# A nanobody against an alpha-D-phosphohexomutase C-terminal domain-containing protein

The target is an alpha-D-phosphohexomutase C-terminal domain-containing protein from Bacteroidota.

Target sequence: MSKQKIELTPDIDTDAILQKVIKRFSGEQITDIDGVKIDFSDKWVHLRKSNTEPIIRIYSEAKSQEEAEEVGKQIIDIVKELK

Starting nanobody, numbered sequentially along the chain: QVQLVESGGGSVQAGGSLRLSCAASGNTRIILAMGWFRQAPGKEREGVAALSTLDGSTYYADSVKGRFTVSLDNAKNTVYLQMNSLKPEDTALYYCAAATPYNRGRLLDPEEYKYWGQGTQVTVSA

Every structure and every effect on binding described here is computed rather than measured.

## The CDR3 residues facing target Phe40

The first step introduces P101S into the starting design, the initial template, and predicted binding declines sharply. In the template, Pro101 of CDR3 rests against the target's Phe40, Lys43 and Val71. The serine variant cannot be placed reliably on the target. Serine gives up both the nonpolar ring and its restraint on the backbone, and either loss could matter.

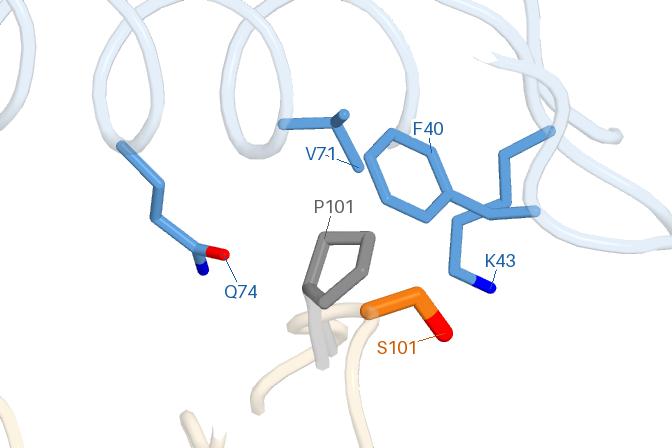
P101S is overlaid on the template's pose near target Phe40, Lys43, Val71 and Gln74, with the old side chain gray, the new one orange and target residues blue. Here and below, any dashes link polar atoms that lie close in one sampled model; the text follows the consensus of the predictions, so the two can differ.

Against the target, the T100Y variant is predicted to perform far worse than the template. The binder's Thr100 lies against target Phe25, Glu28 and Phe40 and forms a hydrogen bond with Glu28. With tyrosine, no dependable binding arrangement emerges. A hydroxyl is still available, but it sits at the end of a large ring that probably does not fit here.

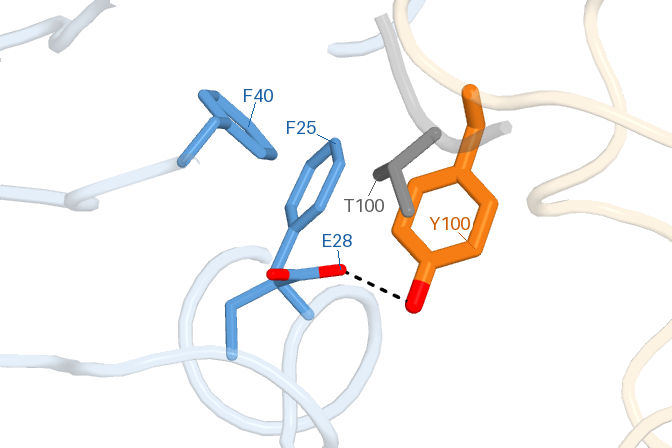
T100Y is shown with target Phe25, Glu28 and Phe40.

The T100K variant also falls far below the template in predicted binding, and its position on the target is uncertain. Lysine might in principle pair with target Glu28, the threonine's hydrogen-bond partner. The result suggests that a complementary charge cannot make up for a long side chain beside the target's two phenylalanines. The starting design remains the template.

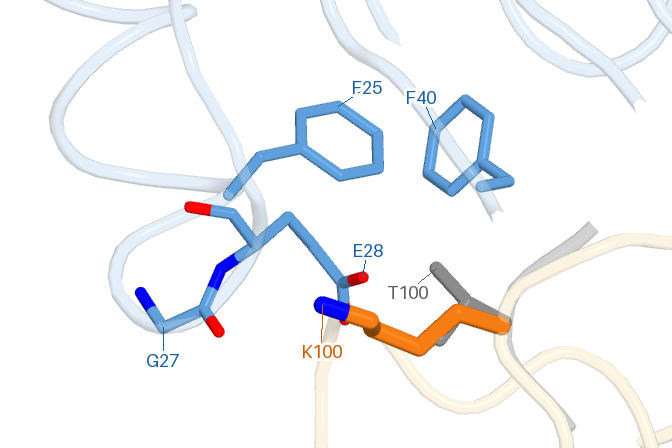
T100K is overlaid on the template's pose beside target Phe25, Gly27, Glu28 and Phe40.

## Around the target's Ser26 to Glu28 loop

Carrying N27L and Y115D together, the binder forms a modelled interaction that is stronger than the template's. Asn27 in CDR1 gives up a hydrogen bond to the backbone of target Ser26, and Tyr115 in CDR3 gives up one to target Glu28. Neither replacement makes a lasting contact.

The new contacts appear nearby. Binder Arg29 leaves target Arg24, losing a backbone hydrogen bond and packing but escaping a like charge, and instead lies against target Gly27 and forms a salt bridge with Glu28. Binder Ile30 takes up packing against Arg24. This rearrangement may explain the gain, though neither mutation can be credited alone. The double mutant becomes the template.

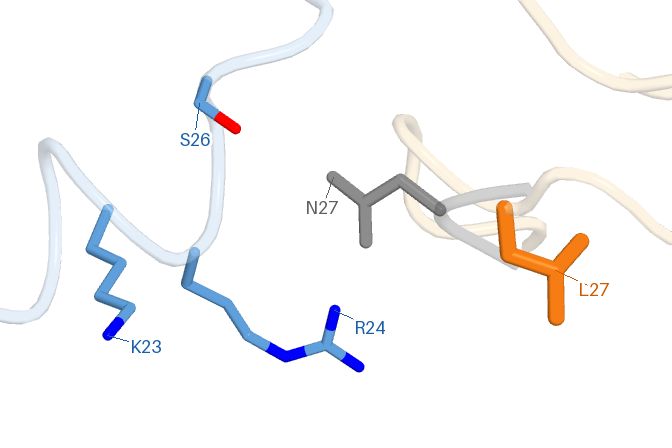
N27L is shown with target Lys23, Arg24 and Ser26.

If R29Y is engineered into this binder, the target is expected to find it a much looser partner. Arg29 of CDR1 now lies along target Gly27 and Glu28 and pairs with the glutamate's charge, whereas the tyrosine variant has no well-defined placement. A rigid, neutral ring is probably a poor substitute for a flexible, charged chain on this loop.

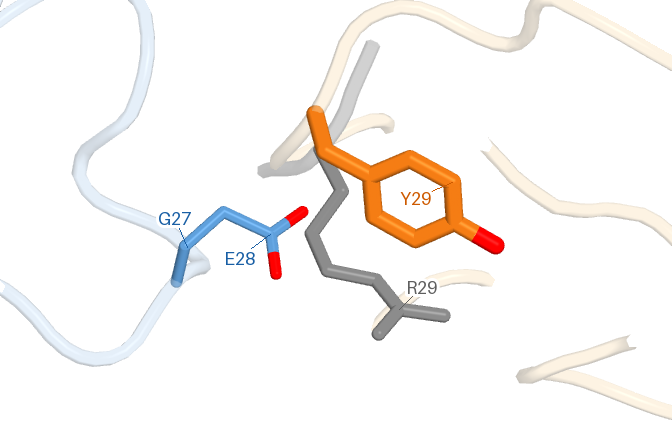
R29Y is overlaid on the template's pose next to target Gly27 and Glu28.

## CDR2 and CDR3 along the target helix

When P101V is introduced into the template, computed binding drops steeply, and no trustworthy complex is obtained. Valine could offer nonpolar surface to target Phe40, Lys43 and Val71, as the binder's proline does. Since it fares as badly as serine, the likely requirement is proline's particular shape or its hold on the CDR3 backbone.

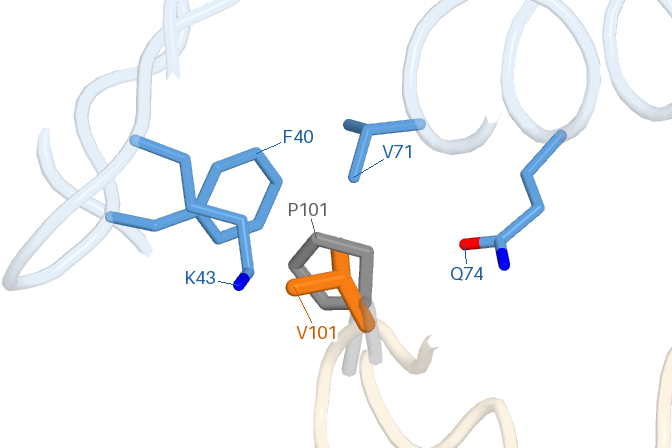
P101V is shown among target Phe40, Lys43, Val71 and Gln74.

The L54Y variant is predicted to perform better against the target than the template does. Leu54 in CDR2 touches only Gln74 on the target helix. Tyrosine keeps that contact, extends the packing to target Asp77 and forms a hydrogen bond with it. A ring tipped with a hydroxyl appears well suited to this polar helix face, where leucine's side chain cannot hydrogen-bond. The mutation joins the template.

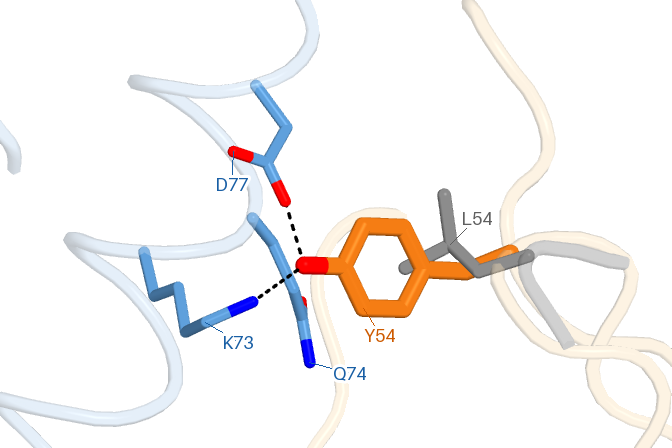
L54Y is shown with target Lys73, Gln74 and Asp77.

With R104W, the binder fares far worse than the template in the prediction. Arg104 in CDR3 holds target Glu70 through both a backbone hydrogen bond and a salt bridge. The tryptophan variant finds no convincing position on the target. Removing the positive charge opposite this acidic residue is a plausible cause, and the bulky indole may add to the cost.

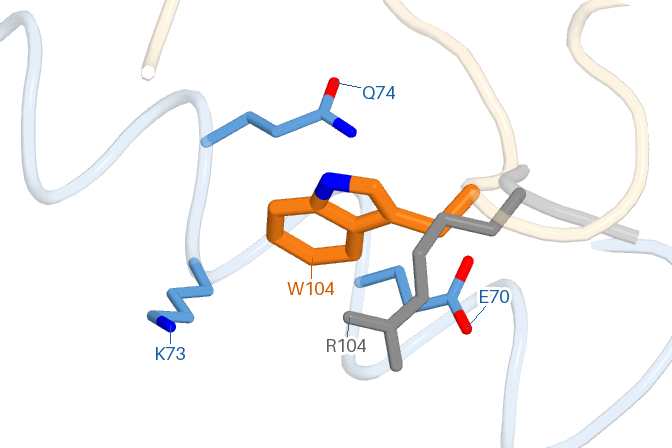
R104W is shown with target Glu70, Lys73 and Gln74.

## CDR1 beside target Gly27 and Glu28

Carrying R29L, the binder forms a predicted interaction far weaker than the template's, with no reliable bound geometry. Leucine retains some of arginine's aliphatic character but lacks its reach and polar tip. Nonpolar surface alone seems unable to replace the packing and salt bridge that binder Arg29 makes at target Gly27 and Glu28.

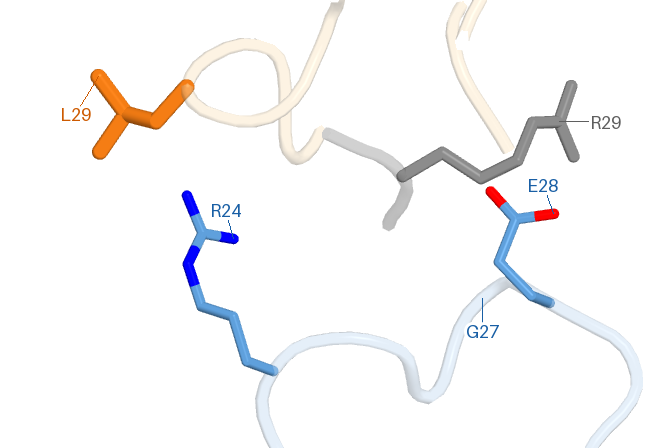
R29L is overlaid on the template's pose near target Arg24, Gly27 and Glu28.

If R29Y is made again, now in the template containing Tyr54, the target is still expected to find the binder a much looser partner. Once more the arginine's contacts with target Gly27 and Glu28 give way to an uncertain placement. The added CDR2 contacts evidently do not compensate.

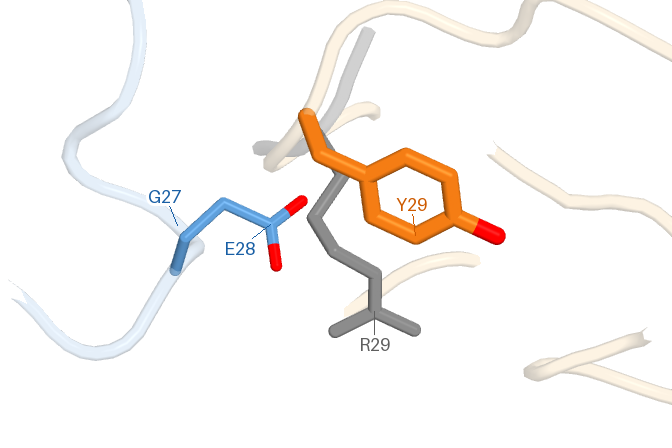
R29Y is overlaid on the pose of the Tyr54 template beside target Gly27 and Glu28.

When R29H is introduced, predicted binding declines, though less severely than with leucine or tyrosine. The binder's His29 makes no persistent contact in place of the arginine's packing and salt bridge, and its neighbor Thr28 loses a backbone-to-backbone hydrogen bond with target Gly27. Elsewhere, binder Asn103 gains a hydrogen bond to target Lys43, binder Lys114 gains one to the Gly27 backbone, and binder Arg106 settles against target Lys63. These apparently fall short of covering the loss, and Arg29 stays.

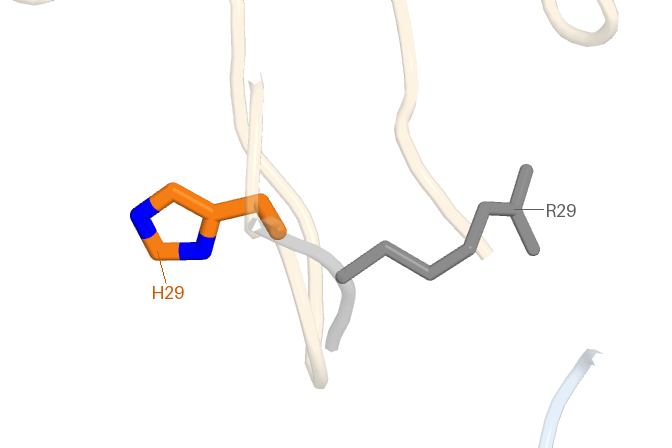
R29H is shown with the old binder laid onto the new pose, where no target residue is near enough to be drawn.

## The center and rim of the CDR3 contact

Against the target, the T100S variant performs better than the template in the computation. By this stage the binder's Thr100 only grazes target Glu28 and Phe40. Serine forms a hydrogen bond with Glu28 and sits against Phe40. Binder Pro101 also reaches target Ile75, and binder Asn103 gains a hydrogen bond to target Lys43.

Removing threonine's methyl group may let CDR3 seat more closely, which would agree with the poor results for tyrosine and lysine. Binder Arg29 loses its salt bridge to Glu28, so that bridge is unlikely to be the arginine's only value. Ser100 is carried forward.

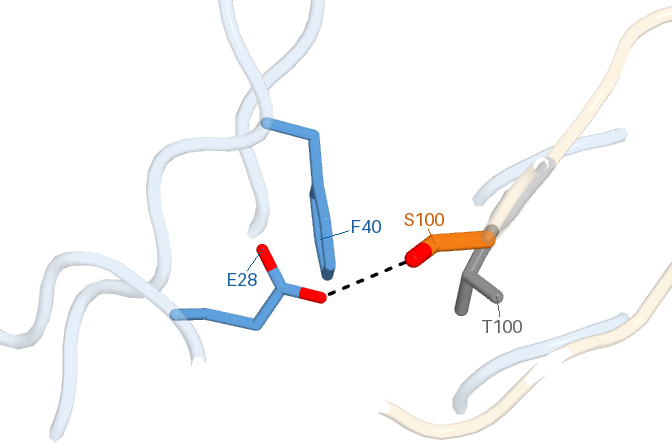
T100S is shown with target Glu28 and Phe40.

The E111P variant comes out on par with the template in predicted binding. Neither glutamate nor proline at this CDR3 position keeps in contact with the target, which may explain the tolerance. The hydrogen bond from binder Arg29 to the backbone of target Gly27 disappears, as does the contact of binder Pro101 with target Ile75, without an evident net cost. The mutation is not retained.

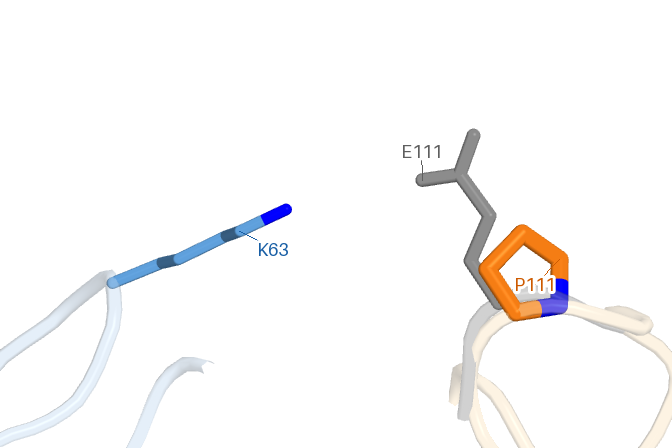
E111P is shown with target Lys63.

## CDR3 and the acidic face of the helix

Carrying R104Y, the binder forms a much weaker modelled interaction than the template does. Tyrosine keeps the backbone hydrogen bond to target Glu70 and lies against that residue, but the salt bridge is gone. Binder Asn103 also loses its hydrogen bonds to target Lys43 and the Glu67 backbone, and binder Pro101 leaves target Ile75. Together with the tryptophan result, this suggests that aromatic surface cannot stand in for the charge pair.

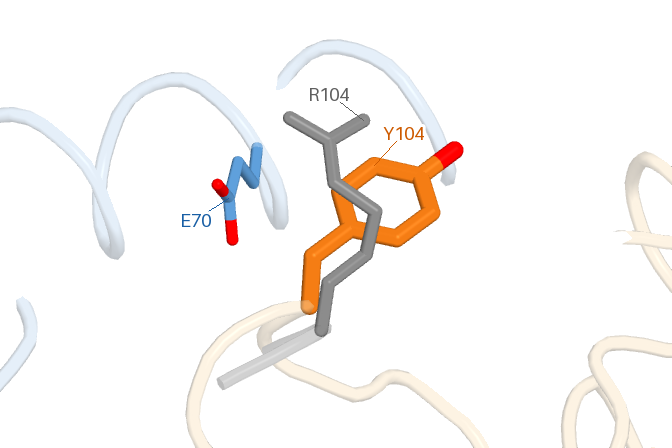
R104Y is shown with target Glu70.

If N103K is engineered into the template, the target is predicted to find it a looser partner. The binder's Asn103 rests on target Glu67 and hydrogen-bonds to its backbone, as well as to target Lys43 and Glu70. Lysine instead stretches across target Glu66, Glu67 and Glu70, forming salt bridges with Glu66 and Glu70. Meanwhile binder Arg104 loses its own bridge to Glu70, and binder Pro101 parts from target Ile75. The new charge seems to compete with its neighbor while sacrificing well-placed hydrogen bonds.

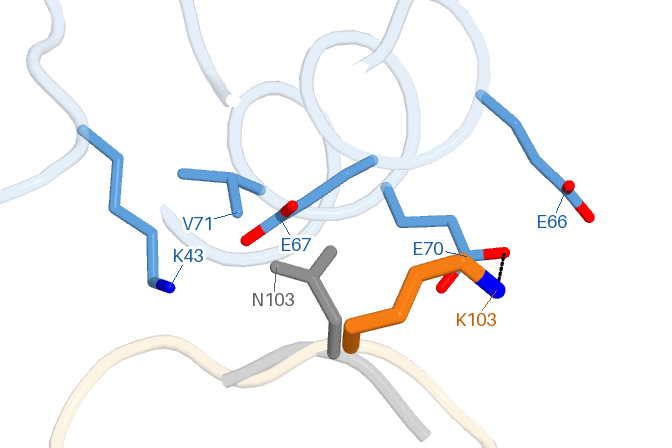
N103K is shown with target Lys43, Glu66, Glu67, Glu70 and Val71.

When R106I is introduced into the template, computed binding declines. The binder's Arg106 has mixed surroundings, forming a salt bridge with target Glu67 while lying near the positive Lys63. Isoleucine engages neither, and the contacts of binder Arg29 with the target's Gly27 backbone and of binder Pro101 with target Ile75 lose their hydrogen bond and packing, respectively. The salt bridge appears to be worth more than relief from the nearby like charge.

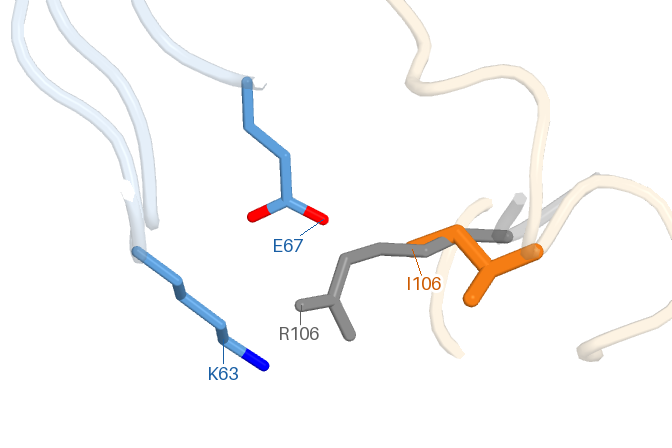
R106I is shown with target Lys63 and Glu67.

Against the target, the Y102I variant is predicted to perform far worse than the template. Isoleucine preserves the backbone hydrogen bond to target Gln74 but loses the tyrosine's packing against it. Binder Leu32 and Pro101 lose contact with target Ile78 and Ile75, respectively, and binder Ser100 loses its hydrogen bond to target Glu28. A restored bridge from binder Arg29 to Glu28 and new packing against target Lys43 and Lys63 do not compensate. The spread of these changes suggests that the ring helps position the surrounding loops.

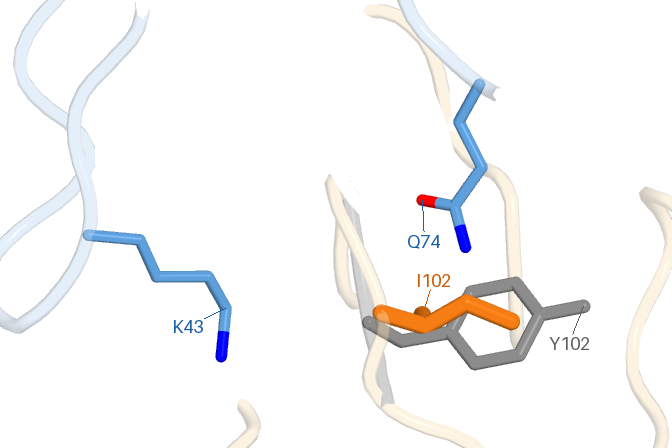
Y102I is shown with target Lys43 and Gln74.

## The interface as a whole

The best design carries N27L, L54Y, T100S and Y115D. Its predicted binding is far better than that of the starting nanobody, although confidence in the modelled interface is moderate.

Final sequence: QVQLVESGGGSVQAGGSLRLSCAASGLTRIILAMGWFRQAPGKEREGVAALSTYDGSTYYADSVKGRFTVSLDNAKNTVYLQMNSLKPEDTALYYCAAASPYNRGRLLDPEEYKDWGQGTQVTVSA

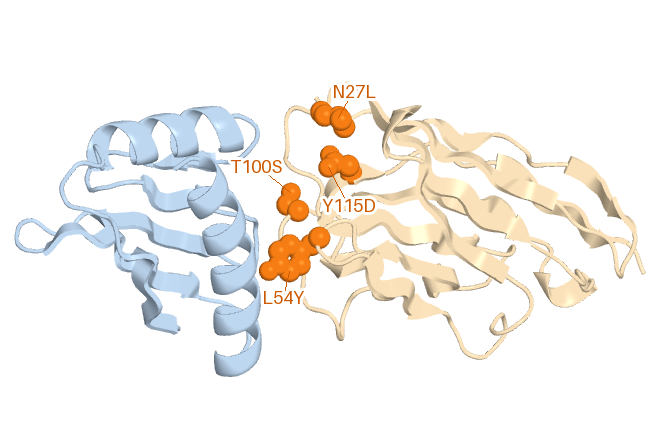
The final complex is shown with the target pale blue, the binder pale orange and the side chains that differ from the start as orange spheres.

The predictions favor a binder whose CDR3 carries most of the interface. They prefer a small hydroxyl side chain at position 100, beside target Glu28 and Phe40, and proline at 101, against target Phe40, Val71 and Ile75. Along the target helix they favor tyrosine at binder position 102 for packing with Gln74, asparagine at 103 for its hydrogen bonds, and arginines at 104 and 106 opposite Glu70 and Glu67.

On the flanks, the favored binder has Arg29 along the target's Gly27 and Glu28, and Tyr54, which in the final model hydrogen-bonds to both Lys73 and Asp77 of the target. The original hydrogen bonds at binder positions 27 and 115 appear dispensable, and position 111 tolerates proline. The predictions argue against large side chains at 100, replacing the rings at 101 and 102, adding a competing positive charge at 103, and exchanging the arginines at 29, 104 and 106 for aromatic or aliphatic residues.